Designing a minibinder against a mycobacterial acyl carrier protein

A tryptophan near the target's C-terminus projects from a short strand flanked by acidic residues. Together with a helical face of mixed charged and hydrophobic side chains, it forms the site studied here on an acyl carrier protein from Mycobacteriaceae. All structures and binding outcomes below are computed, and none has been measured.

Target: MDETQSNSNLPEGTQPAGAPAPRPDLTVAEMREWLRKAVATATSQSPDAIDETTPLIELGLSSRDAVAMASDIEDLTGVTLTATVLFRHPTIESLATVIIEGEPEPPSTDDEDWSRTAT

Starting binder, 70 residues: PNFVFQFRSKRFGLRLRVYQSRRGNIYTYYIYDKDGNMMDEVDFEAKSYERAIRMAKDYILVILEKRKLQ

This is the structural model for those sequences.
């Protein structure tokens, strides 16, 4: 019998809304491999040609593809990546480590650099 | 295009107009400078409006940072 259900009844005080847990078996090495393949696909290169210590913008990754990749990572891991995190950890090696071992600071969705204009 | 949302940034001197596809999962962003010239056009697939807006803001930060690295 699987007893994992006994802890799922805890109410609202246990988890913030909307943040799924990462896969329990996803490692830094697996994240690096995923990133290498994603960058290779986005740049039309062989994964073997991708240097994990070179900044993403120097590997030929477009600004559009960098943002799309961050969204895919959030879907895979539940970890929200922002432009700030990508610039602080700009290589596959460093980014994979931060995703798996450290949680990036959540983005401020209340930043008022942008205001909505009425019709 | 179904909806048009417009955002303005005084800090960056830009306006962002957002269009949503008929099916609702593709968002197209038109980015204009303060003189009204189109600077860029990009689209993303996004699971929600809030996610799409976050992606658009991050995209702008990425392109601005790349220009600083020339």
């Amino acid at each position: 019998m699987d007893e994992t259900q006994s802890n799922s009844n805890l109410p609202e005080g246990t988890q913030p809304a909307g943040a799924p847990a990462p896969r329990p078996d996803l490692t830094v090495a697996e994240m690096r491999e995923w990133l290498r393949k994603a960058v290779a696909t986005a740049t039309s290169q062989s994964p073997d040609a991708i240097d994990e210590t070179t900044p993403l913008i120097e590997l030929g990754l477009s600004s559009r593809d960098a943002v799309a990749m961050a969204s895919d990572i959030e879907d895979l891991t539940g970890v929200t990546l922002t432009a700030t995190v990508l610039f602080r950890h700009p290589t596959i090696e460093s980014l994979a480590t931060v995703i798996i071992e450290g949680e990036p600071e959540p983005p401020s969705t209340d930043d008022e650099d942008w205001s909505r204009t009425a019709t | 295009p179904n909806f048009v949302f417009q955002f303005r940034s005084k800090r960056f001197g830009l306006r962002l107009r957002v269009y949503q596809s008929r099916r609702g999962n593709i968002y197209t962003y038109y980015i204009y400078d303060k003189d009204g010239n189109m600077m860029d056009e990009v689209d993303f697939e996004a699971k929600s409006y809030e996610r799409a807006i976050r992606m658009a803001k991050d995209y702008i930060l990425v392109i601005l940072e790349k220009r600083k690295l020339q």

The binder pairs its first strand with the target's C-terminal strand, while its fourth strand and its helix meet the helical face. Each mutant is made from, and compared with, the template, meaning the best design so far. Substitutions are always in the binder.

1. K47H and D58H replace a loop lysine that forms a salt bridge with target D75 and a helix aspartate that rests against target T82. Engineered into the template, they are predicted to loosen binding greatly. No reliable complex emerges. Histidine is mostly neutral and may replace neither charge well, but the effects cannot be separated.

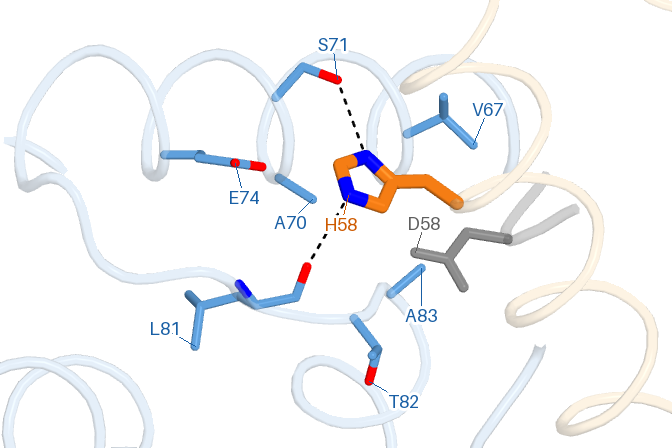
D58H near target V67, T82 and A83, with the old side chain in gray, the new one in orange and target residues in blue. The close-ups each come from a single predicted structure, whose polar contacts are dashed; the description keeps to bonds found in a majority of the models.

2. V62I, E65L and K66R alter the helix, where V62 touches target S63 and F87, E65 touches F87, and K66 touches target I57. This mutant is an equivalent binder in the prediction, and the template stays. I62 trades F87 for target A83, L65 keeps F87, and R66 adds hydrogen bonds to target S63 and the target's L61 backbone. Binder R51 loses its bond to the backbone of target S71, so gains and losses may cancel.

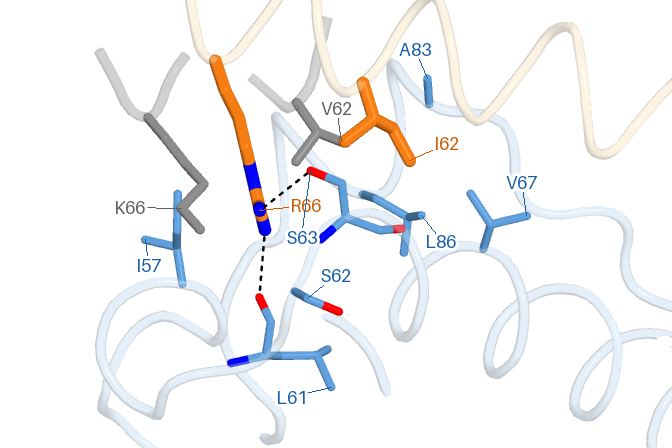
V62I and K66R beside target I57, L61, S63 and A83.

3. V42T, K47P and R51K change a valine lying against target R64, the lysine paired with target D75, and an arginine that bonds to target S71, E74 and D75. When they are applied, contact with the target should weaken sharply. The model cannot place the binder confidently. Proline removes a charge and constrains the loop, making it a plausible but unproven cause.

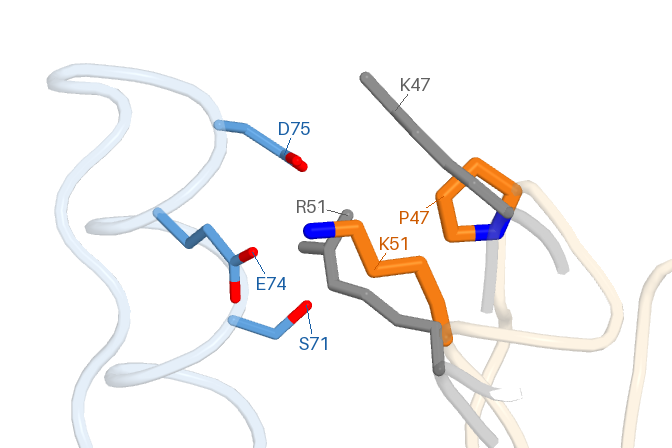
R51K and K47P overlaid on the template's pose, near target S71, E74 and D75.

4. F44T replaces a fourth-strand phenylalanine that packs against target R64, V67 and A68. This substitution loosens predicted binding severely, leaving no dependable pose. A small polar side chain probably cannot cover the nonpolar patch formed by V67, A68 and the stem of R64.

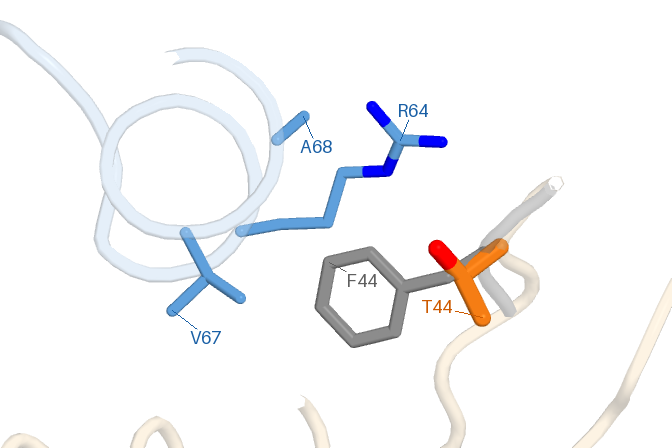
F44T overlaid on the template's pose, facing target R64, V67 and A68.

5. L14M and E65D change a second-strand leucine that grazes target W114 and the glutamate beside target F87. Set against the template, the mutant is a weaker predicted binder. M14 makes no lasting contact, while D65 still reaches F87. The shorter aspartate may bring its charge too near the ring, and it favors helices less, although L14M could also contribute.

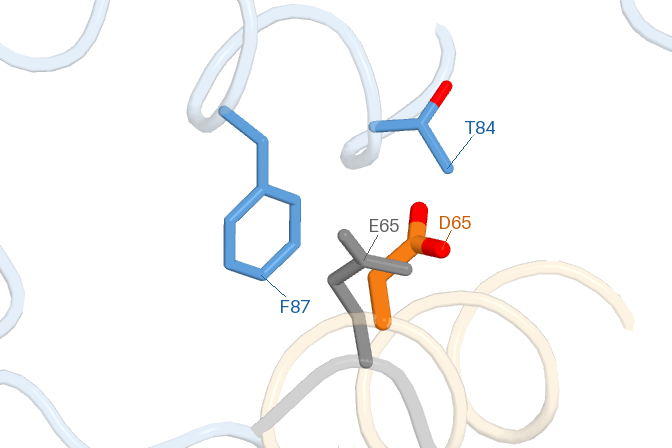
E65D beside target T84 and F87.

6. F44W, V62H and I63H alter the ring over target V67, the valine between target S63 and F87, and an isoleucine that only brushes S63. With all three applied, binding should weaken greatly. No trustworthy pose is found. The larger indole might crowd its patch, or the polar histidines might disturb the helix's packing.

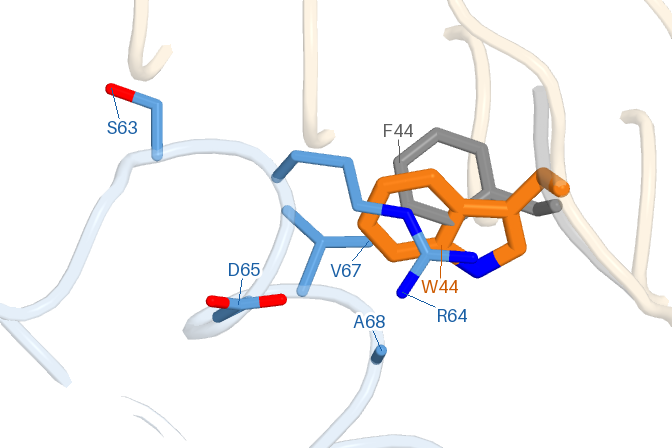
F44W overlaid on the template's pose, near target R64, V67 and A68.

7. Q6E and R8T lie in the first strand, where the old residues pair through their backbones with target T117 and S115, respectively. Together they tighten predicted binding, and this mutant becomes the template. Both pairings persist, E6 now also packs against T117, and binder K66 and L69 gain contact with target F87. Threonine favors strands and may steady this edge, though neither substitution is tested alone.

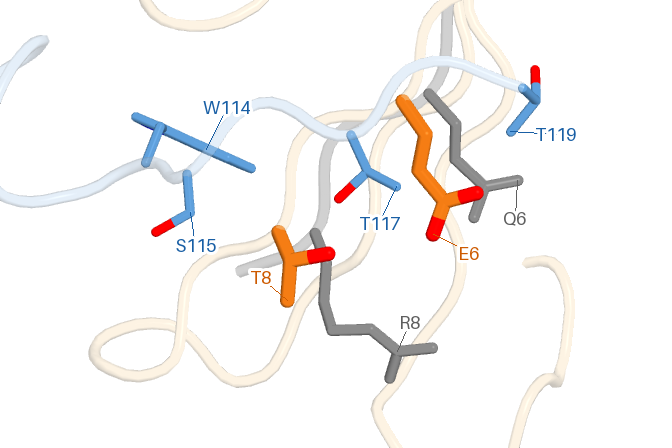
Q6E and R8T alongside target W114, S115 and T117.

8. L14K, L16H and A52G change two second-strand leucines that skim target W114 and a helix alanine with no persistent target contact. The mutant is a stronger binder in the model, and all three substitutions are carried forward. None of the new residues steadily touches the target, yet the strand pairing slides: binder E6 now bonds to target S115 in place of T117. Binder F5 moves from target R116 to W114, F7 leaves R116, and F3 meets T117. The benefit appears indirect, perhaps arising from this new register.

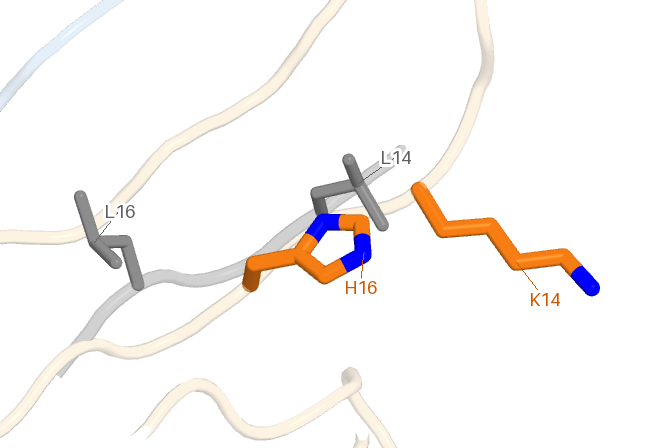
L16H and L14K, with the old binder overlaid on the new pose and no target residue near enough to draw.

9. F44Y, D58A and E65G affect the ring on target R64 and V67, the glutamate on target F87, and an aspartate that now touches target V67, T82 and A83 and bonds to the A83 backbone. Binding should weaken drastically, and the pose becomes uncertain. Alanine cannot make that hydrogen bond, glycine destabilizes helices, and tyrosine adds a hydroxyl at a nonpolar patch, so any of them could be responsible.

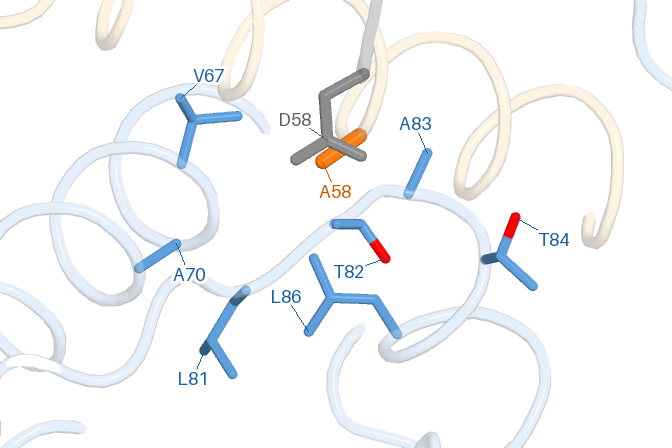
D58A near target V67, T82 and A83.

10. H16L restores the original leucine where histidine has no stable target contact. The substitution is predicted to tighten binding and enters the template. L16 also stays clear of the target, but binder S9 gains contact with target E112, and R11 forms a salt bridge with it. Leucine may support the binder's sheet better. The gain in mutant 8 therefore probably came from L14K, A52G or both.

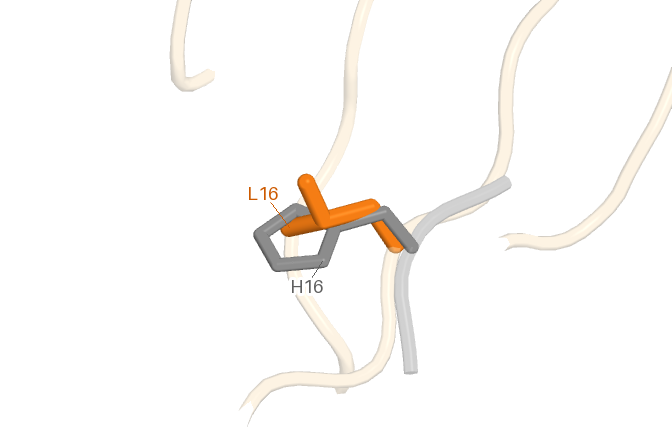
H16L, with no target residue near enough to draw.

11. F44D and I60M replace the phenylalanine on target R64 and V67 and a helix isoleucine against target W114. The mutant is a far weaker predicted binder, with no convincing placement. Although aspartate might seem a good partner for R64, this result and mutant 4 suggest that the patch needs nonpolar cover. The share due to I60M is unknown.

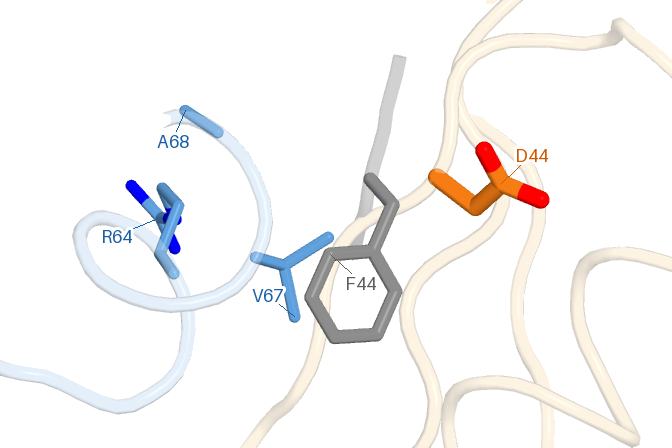
F44D facing target R64, V67 and A68.

12. F5Y, S9K and M55N change residues that respectively pack on target W114, hydrogen-bond to target E112, and cover target V67 and S71. Contact with the target should weaken greatly. Y5 and K9 hold no steady contacts, and N55 keeps only V67. Binder F7 and L61 also lose E112, and R51 loses its bond to the S71 backbone. Both parts of the interface seem to suffer, and a positive charge at position 9 does not secure the acidic loop.

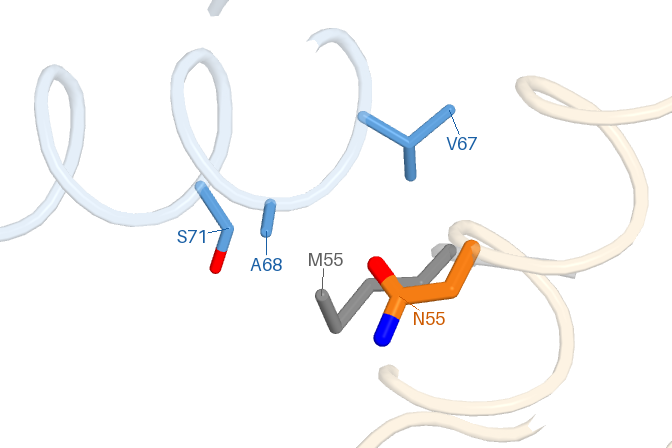
M55N beside target V67, A68 and S71.

13. V42S replaces the valine against target R64. It is expected to preserve binding, and the template is unchanged. Serine scarcely reaches R64, but neighboring binder D43 gains a salt bridge with it, which may offset the lost packing.

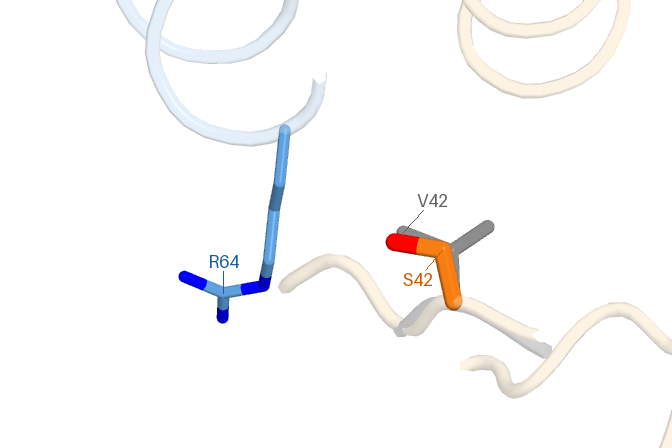
V42S beside target R64.

14. R51K and K66L change the arginine bonded to target S71 and D75 and the lysine against target I57 and F87. The mutant is an equivalent predicted binder and is not adopted. K51 keeps the D75 salt bridge and a hydrogen bond to S71, though not the one to its backbone, and L66 retains both packing partners. Positive charge seems sufficient at 51, and a nonpolar stem at 66. This makes R51K a less likely cause of the loss in mutant 3.

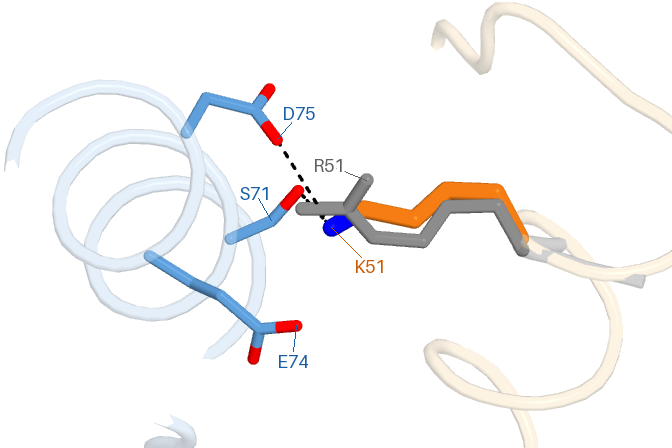
R51K near target S71, E74 and D75.

15. K14E and D43S reverse a charge away from the interface and replace an aspartate whose backbone bonds to target R64. Binding should persist about unchanged, so the template stays. E14 remains out of contact and S43 keeps the bond, as expected for a main-chain interaction. Binder L61 loses contact with target E112 at little apparent cost.

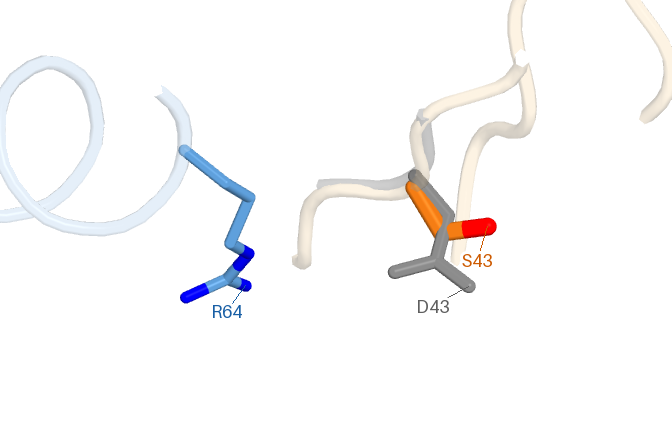
D43S beside target R64.

16. F44S replaces the ring lying on target R64 and V67. The substitution loosens predicted binding. S44 makes no sustained contact, and binder D58 loses its hold on target T82 and A83. New salt bridges, from binder R11 to target D111 and from D43 to R64, do not compensate. The ring may therefore help seat the helix as well as cover its own patch.

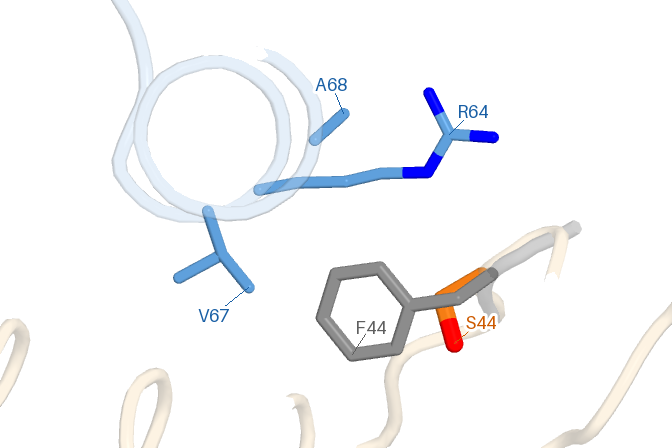
F44S facing target R64, V67 and A68.

The best design overall is mutant 10, which carries Q6E, R8T, L14K and A52G. It is predicted to bind far better than the starting design, with a confidently modelled interface.

Final binder: PNFVFEFTSKRFGKRLRVYQSRRGNIYTYYIYDKDGNMMDEVDFEAKSYERGIRMAKDYILVILEKRKLQ

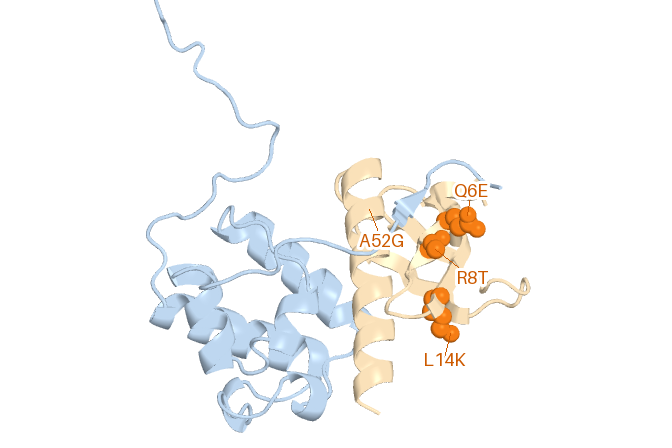
The final complex, with the target in pale blue, the binder in pale orange, and side chains that differ from the start as orange spheres.

The predictions favor a binder that holds both parts of this site. At the target's C-terminal strand, binder E6 and T8 pair with the backbones of S115 and D113. Binder F5, F7, I60, L61 and the stem of K57 surround target W114, while S9 and R11 offer a hydrogen bond and a positive charge to target E112. Behind them, leucine is preferred to histidine at binder position 16.

On the helical face, the clearest preference is for phenylalanine at binder position 44, covering target R64 and V67 alongside M55 and Y59. Binder K47, R51 and R54 supply positive charges to target D75 and E74, D58 bonds to the backbone of target A83, and V62, E65, K66 and L69 pack around target F87. Positions 42, 43 and 66 tolerate some change, and lysine can serve at 51.

The predictions argue most directly against small polar residues at binder position 44. Other rings at 44, loss of charge at 47 or 58, a short residue at 65, and the combination F5Y, S9K and M55N also warrant caution, although these substitutions fare poorly in groups and none can be blamed individually.